Residue replacements in a minibinder against a PaREP1 family protein

The binder covers a mostly helical surface of a PaREP1 family protein from the TACK group, where nonpolar side chains lie among acidic residues and beside a short loop. The structures and binding effects described here are all computed, and none has been measured.

Target sequence: MGESSKILTASDVLIEEADDLLSKGDITQASEKYYKAAEESIKLLVKILDIKEIMEKVEKDGYWDLGTLDEAVQKISEKVKKSEVFEYWMSAVAILTANLSVDELENEAKEVRKLVRIADEIVNSGMA

Starting binder, 63 residues: QGLARRYIELLEFEREHPEEAAASEEFQRAKEELGELIREARRERKRAGESPEARRRLREALF

This is the structural model for those sequences.
């Protein structure tokens, strides 16, 4: 939970909701919330890192699609100099698409939290 | 090609047309088959390790 005076993001809320759903055995809705948290973190990172190519593409298209999110992840990874951002994104994709067991979902969700944390750290440090 | 993209398109259809999706054996079979292909691609990457080549192959399979 947001136990500090730091700014909470939409992804922080989605993670909390997903955790609650998972604790109640709602794997399907929990999975959707975990994936959405990753998606929202990617969108936030594009904005705060000022990744113009991606923002222009989304403005022109009028929507985000999976390919644009994946391209954004590559740009984010380069900007923050962390190749593991791709792995966190792959965990989010697996959560939505690989029909995970409860145990597998819990493990992959840990990786999604790391993506959310990157966005949180940048928002709260003022770094961009 | 684009396994994750195709699977997510099926999820979007299912969300928009839940009764039709539930009634269609063809839809459910396609969804299950795509899910299995995605799981296999992930297993292949785990076997190959975290090399740049294995990462590229998984990315190309999914997107």
């Amino acid at each position: 939970m947001g136990e500090s005076s730091k700014i909470l993001t939409a992804s922080d809320v989605l993670i909390e909701e997903a955790d609650d759903l998972l604790s109640k055995g709602d794997i399907t809705q929990a999975s959707e919330k975990y994936y959405k948290a990753a998606e929202e973190s990617i969108k936030l990172l594009v904005k705060i890192l000022d990744i113009k190519e991606i923002m222009e593409k989304v403005e022109k298209d009028g929507y985000w699609d999976l390919g644009t999110l994946d391209e954004a992840v590559q740009k984010i990874s380069e900007k923050v100099k962390k190749s593991e951002v791709f792995e966190y994104w792959m965990s989010a994709v697996a959560i939505l698409t690989a029909n995970l067991s409860v145990d597998e979902l819990e493990n992959e969700a840990k990786e999604v939290r790391k993506l959310v944390r990157i966005a949180d750290e940048i928002v709260n440090s003022g770094m961009a | 090609q684009g396994l994750a993209r195709r699977y997510i398109e099926l999820l979007e259809f299912e969300r928009e047309h839940p009764e039709e999706a539930a009634a269609s054996e063809e839809f459910q079979r396609a969804k299950e088959e795509l899910g299995e292909l995605i799981r296999e691609a992930r297993r292949e990457r785990k076997r190959a390790g975290e090399s740049p080549e294995a990462r590229r192959r998984l990315r190309e399979a999914l997107f």

Each step makes one or more replacements in the working design, the best binder so far, and is compared with it.

Step 1. What does p.Arg59Pro/p.Phe63His do to the starting binder? Prediction: It ranks far worse and is set aside. Binder Arg59, in helix 4, forms a salt bridge with target Asp70 and a hydrogen bond with Gln74. The binder's terminal Phe63 rests against target Leu66, Asp70, Trp89, Met90 and Val93. The variant cannot be placed reliably on the target. Proline may disturb the helix and histidine may be too polar, but their effects cannot be separated.

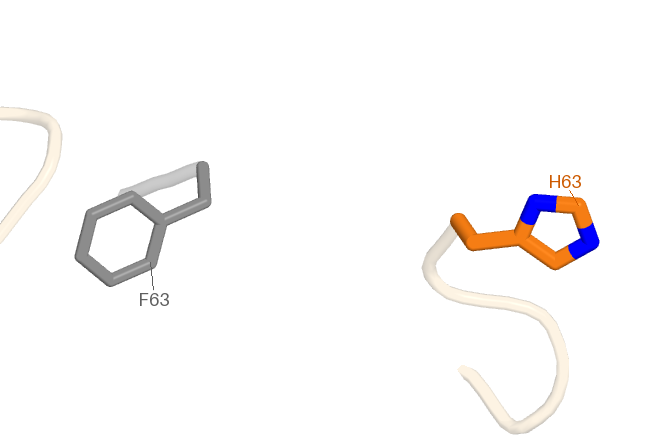
Close-up of p.Phe63His with the old binder overlaid on the new pose, the old side chain gray and the new one orange; target residues, blue elsewhere, are too distant to draw. These views use one predicted model apiece and draw its polar contacts as dashes; some don't hold up in repeat predictions, and the text doesn't count them.

Step 2. How does p.Phe63Trp fare? Prediction: It is strongly deleterious, so Phe63 stays. Phenylalanine's contacts around target Trp89 and Met90 give way to an uncertain binding arrangement. Tryptophan is also aromatic, which suggests that ring size or shape matters at this site.

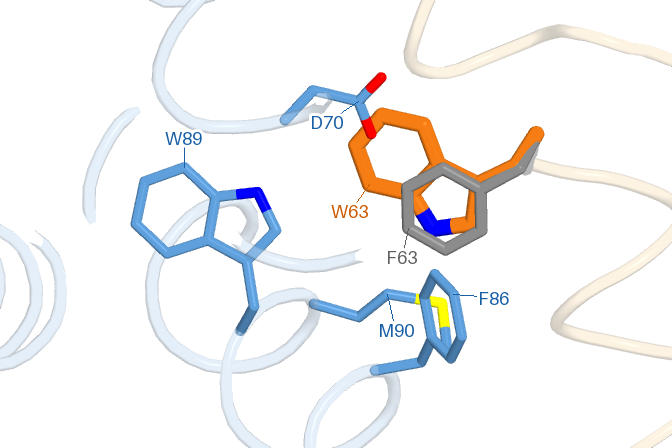
The p.Phe63Trp replacement near target Asp70, Phe86, Trp89 and Met90, with the old binder overlaid on the new pose.

Step 3. What follows from p.Tyr7Asn/p.Arg59Asn? Prediction: The effect is strongly negative, and neither is kept. Binder Tyr7, in helix 1, lies against target Thr97, while Arg59 reaches target Asp70, Gln74 and Phe86. With the asparagines, no dependable complex emerges. These short, neutral side chains may fail to span the gaps, though either replacement could be responsible.

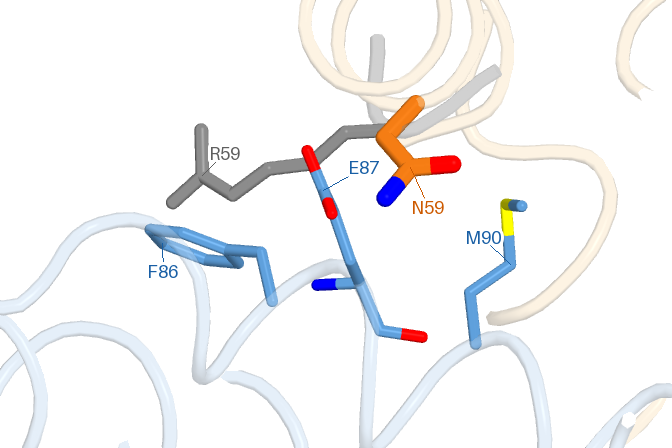
The p.Arg59Asn replacement near target Phe86, Glu87 and Met90, with the old binder overlaid on the new pose.

Step 4. What is the effect of p.Arg42Phe? Prediction: It ranks better and enters the working design. In binder helix 3, Arg42 touches target Ala94 and pairs with Glu108. Phenylalanine gives up that salt bridge and settles against target Met90, Val93 and Ala94. Covering this nonpolar patch appears to be worth more than the charge pair.

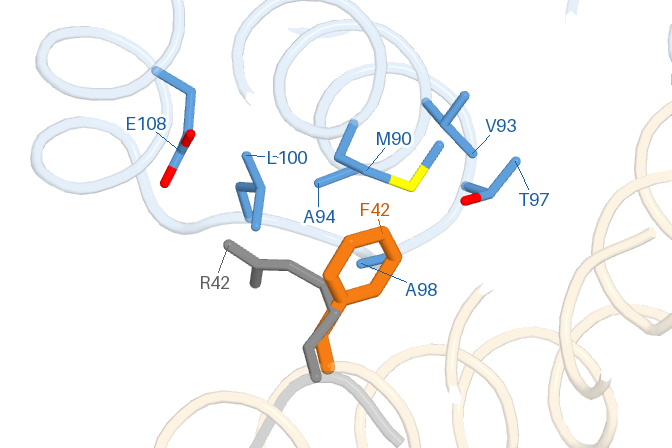
The p.Arg42Phe replacement among target residues including Met90, Val93, Ala94 and Glu108.

Step 5. How does p.Leu58Ile compare? Prediction: It ranks worse, and Leu58 remains. From binder helix 4, leucine meets target Met90, whereas isoleucine holds no consistent contact. Binder Arg45 picks up Met90, but binder Arg55 loses target Phe86. The two side chains are equal in size, so branching nearer the backbone probably spoils the fit.

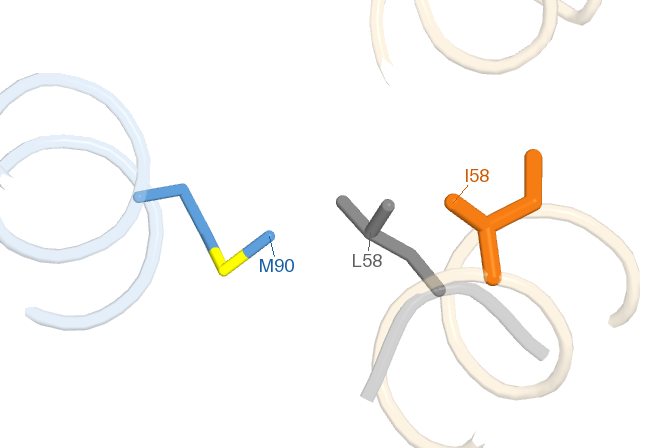
The p.Leu58Ile replacement beside target Met90.

Step 6. What happens with p.Glu50Lys? Prediction: The effect is strongly positive, and Lys50 is carried forward. Glu50, in a binder loop, puts a negative charge close to target Glu87. Lysine has no lasting target contact in this model, so the gain plausibly comes from relieving repulsion near an acidic surface.

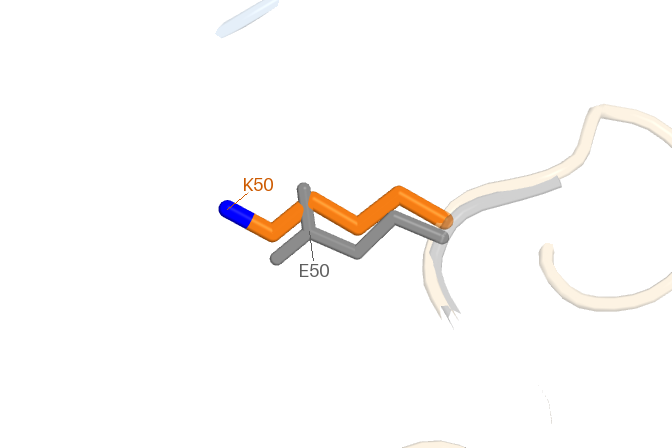
The p.Glu50Lys replacement, with no target residue near enough to draw.

Step 7. Where does p.Arg39Ala rank? Prediction: It ranks worse and is dropped. Arg39, in binder helix 3, donates hydrogen bonds to the target's loop backbone at Ala98 and Asn99. Alanine touches Ala98, but its methyl group cannot form such bonds, which likely explains the decline.

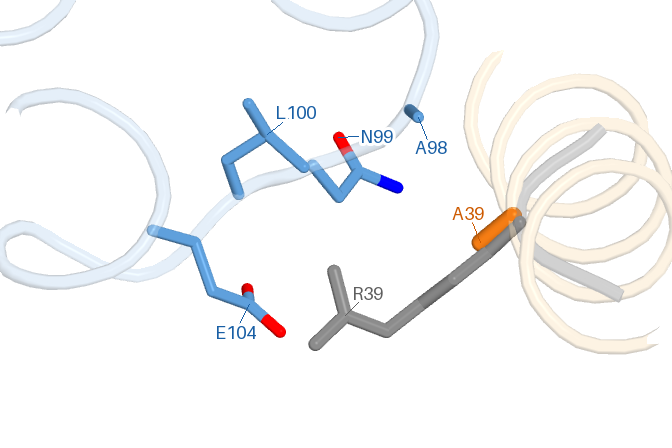
The p.Arg39Ala replacement beside target Ala98, Asn99, Leu100 and Glu104.

Step 8. What comes of p.Arg45Phe? Prediction: It is neutral and is not adopted. The salt bridge from Arg45, in binder helix 3, to target Glu87 is exchanged for ring contact with target Phe86. Binder Lys46 and Lys50 gain salt bridges to target Glu108 and Glu87, respectively, and binder Arg55 hydrogen-bonds to the backbone of target Ser83. These gains may offset the loss.

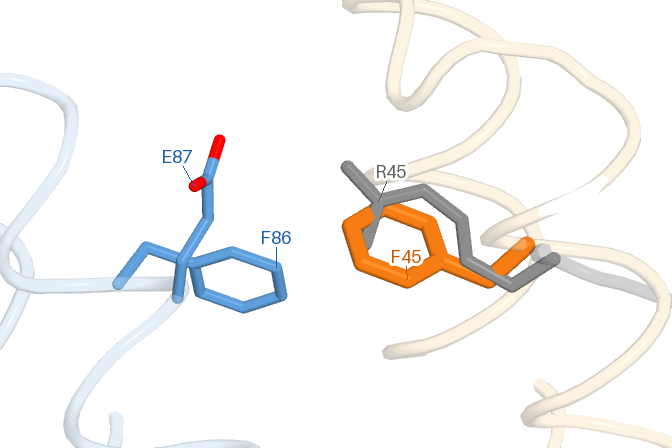
The p.Arg45Phe replacement next to target Phe86 and Glu87.

Step 9. How does the design respond to p.Arg59Tyr? Prediction: It ranks far worse, so Arg59 stays. Arginine pairs with target Asp70 and leans on Phe86; tyrosine touches and hydrogen-bonds to Asp70 but carries no charge. Binder Arg39, Phe42 and Leu62 also lose their respective links to target Asn99, Val93 and Met90. A neutral hydrogen bond seems a poor substitute for the salt bridge, and the ring may shift the wider interface.

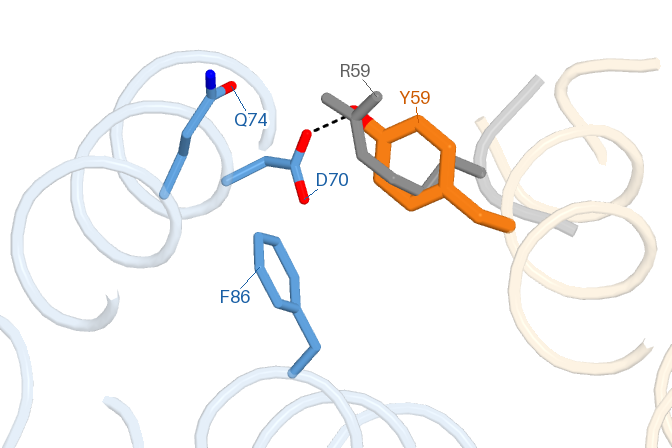
The p.Arg59Tyr replacement with target Asp70, Gln74 and Phe86.

Step 10. What does p.Ile38Gln do? Prediction: It is strongly deleterious and is discarded. Ile38, in binder helix 3, sits against target Thr97 and Ala98. Glutamine keeps that contact and adds a hydrogen bond to Thr97, while binder Arg45 gains one to the backbone of target Glu87. However, binder Phe42 leaves target Met90 and Val93 for Leu100 and Glu108. The new polar bonds apparently do not repay the disturbed nonpolar packing.

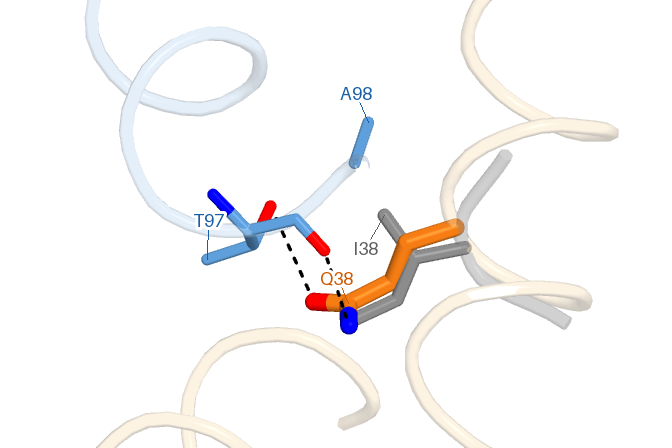
The p.Ile38Gln replacement beside target Thr97 and Ala98.

Step 11. How does p.Phe63Lys turn out? Prediction: The effect is strongly negative, and Phe63 is retained. Its ring contacts target Leu66, Asp70, Trp89 and Met90, whereas the lysine variant has no trustworthy placement. Despite the nearby Asp70, this largely nonpolar site seems to prefer a fitted ring to a flexible, charged chain.

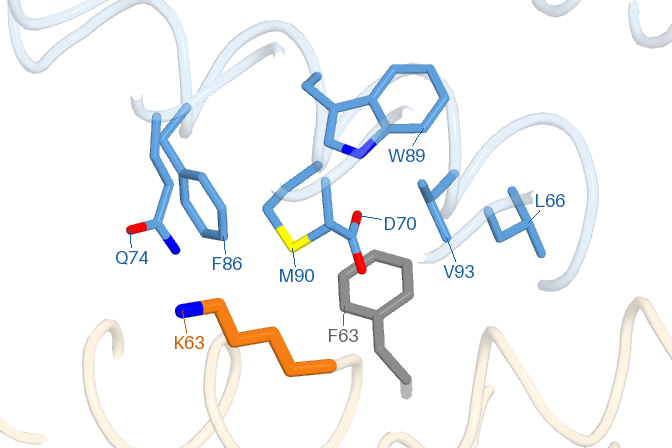
The p.Phe63Lys replacement among target residues including Leu66, Asp70, Trp89 and Met90.

Step 12. What is the outcome of p.Arg39Met? Prediction: It ranks worse and is left out. Methionine lies against target Ala98 without arginine's hydrogen bonds to the loop backbone. A new bond from binder Arg55 to the backbone of target Ser83 does not appear to compensate. Taken with alanine, this suggests that length alone is insufficient here.

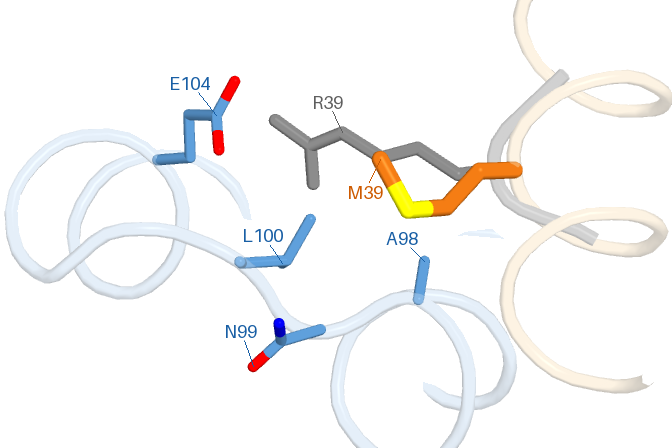
The p.Arg39Met replacement near target Ala98, Asn99, Leu100 and Glu104.

Step 13. And what of p.Arg39Ser? Prediction: It is neutral, and the working design keeps Arg39. Serine loses the bond to target Asn99 but preserves the one to the Ala98 backbone. Since alanine and methionine both rank worse, hydrogen bonding to this loop probably matters more than size or charge.

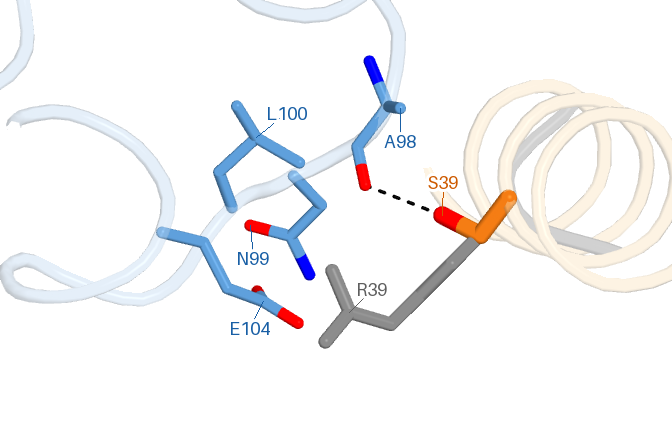
The p.Arg39Ser replacement with target Ala98, Asn99, Leu100 and Glu104.

Step 14. How does p.Phe42Met/p.Arg55Ile fare? Prediction: The pair ranks far worse and is not kept. Beforehand, binder Phe42 covers target Met90, Val93 and Ala94, and Arg55, in binder helix 4, lies along target Phe86. Afterward, the binder's position is too uncertain to interpret. Losing the flat ring, arginine's reach and charge, or both could be the cause.

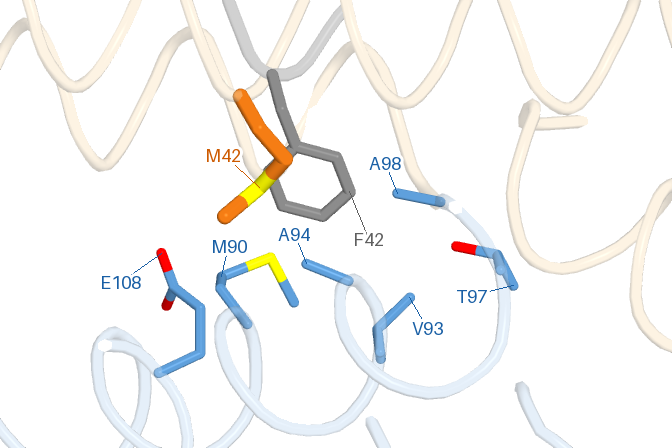
The p.Phe42Met replacement among target residues including Met90, Val93 and Ala94.

Step 15. What results from p.Tyr7Lys/p.Arg45Tyr? Prediction: The pair is beneficial, and both join the working design. Binder Lys7 keeps tyrosine's contact with target Thr97 and adds hydrogen bonds to that residue's backbone and to Asn99. Binder Tyr45 touches and hydrogen-bonds to target Glu87 in place of the salt bridge. Elsewhere, binder Ile8 reaches Thr97 and binder Glu32 and Glu36 bond to Asn99, while binder Arg39 loses its bond to target Ala98. The richer network around the target loop may explain the gain, but neither replacement can be credited alone.

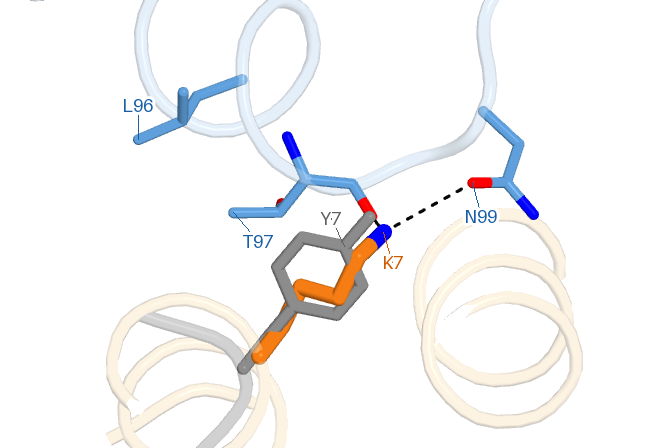
The p.Tyr7Lys replacement beside target Leu96, Thr97 and Asn99.

Step 16. What effect does p.Arg5Phe have? Prediction: It ranks about the same, so Arg5 remains. In binder helix 1, arginine only grazes target Leu66, while phenylalanine rests on Leu66 and Gly67. The contacts do not explain why this added packing brings no advantage.

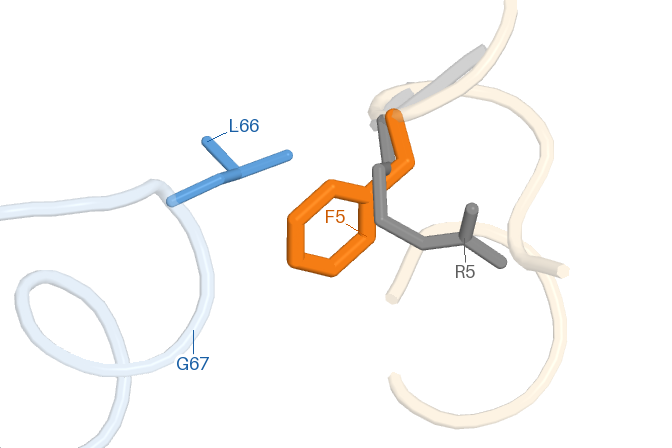
The p.Arg5Phe replacement next to target Leu66 and Gly67.

The best design overall carries p.Tyr7Lys/p.Arg42Phe/p.Arg45Tyr/p.Glu50Lys. It ranks far better than the start, and its interface is modelled with confidence.

Final sequence: QGLARRKIELLEFEREHPEEAAASEEFQRAKEELGELIREAFREYKRAGKSPEARRRLREALF

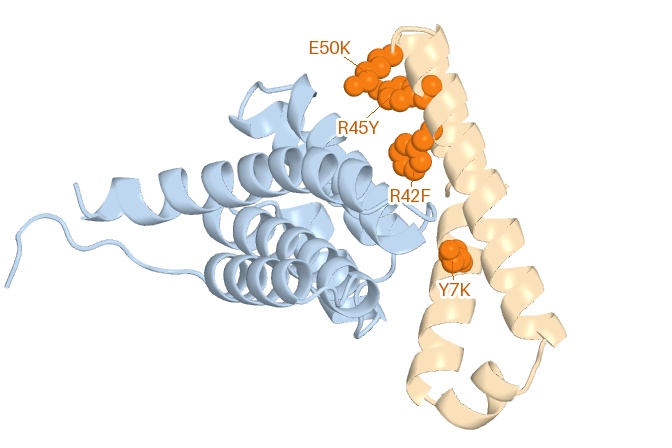
The whole final complex, with the target pale blue, the binder pale orange and the side chains that differ from the start as orange spheres.

What does this target want from a binder? The predictions favor well-fitted nonpolar side chains: binder Phe63 by target Leu66 and Trp89, Phe42 over target Met90, Val93 and Ala94, Leu58 on target Met90, and Ile38 against target Thr97 and Ala98. Around these, they favor binder Arg59 opposite target Asp70, lysine rather than glutamate at binder position 50, which pairs with target Glu87 in the final model, and a hydrogen-bond donor such as arginine or serine at binder position 39. Binder Lys7 and Tyr45 are supported only as a pair. The predictions argue against placing negative charge near target Glu87 and, on the binder, against nonpolar residues at 39, glutamine at 38, isoleucine at 58, tyrosine at 59, and a bulkier or charged residue at 63.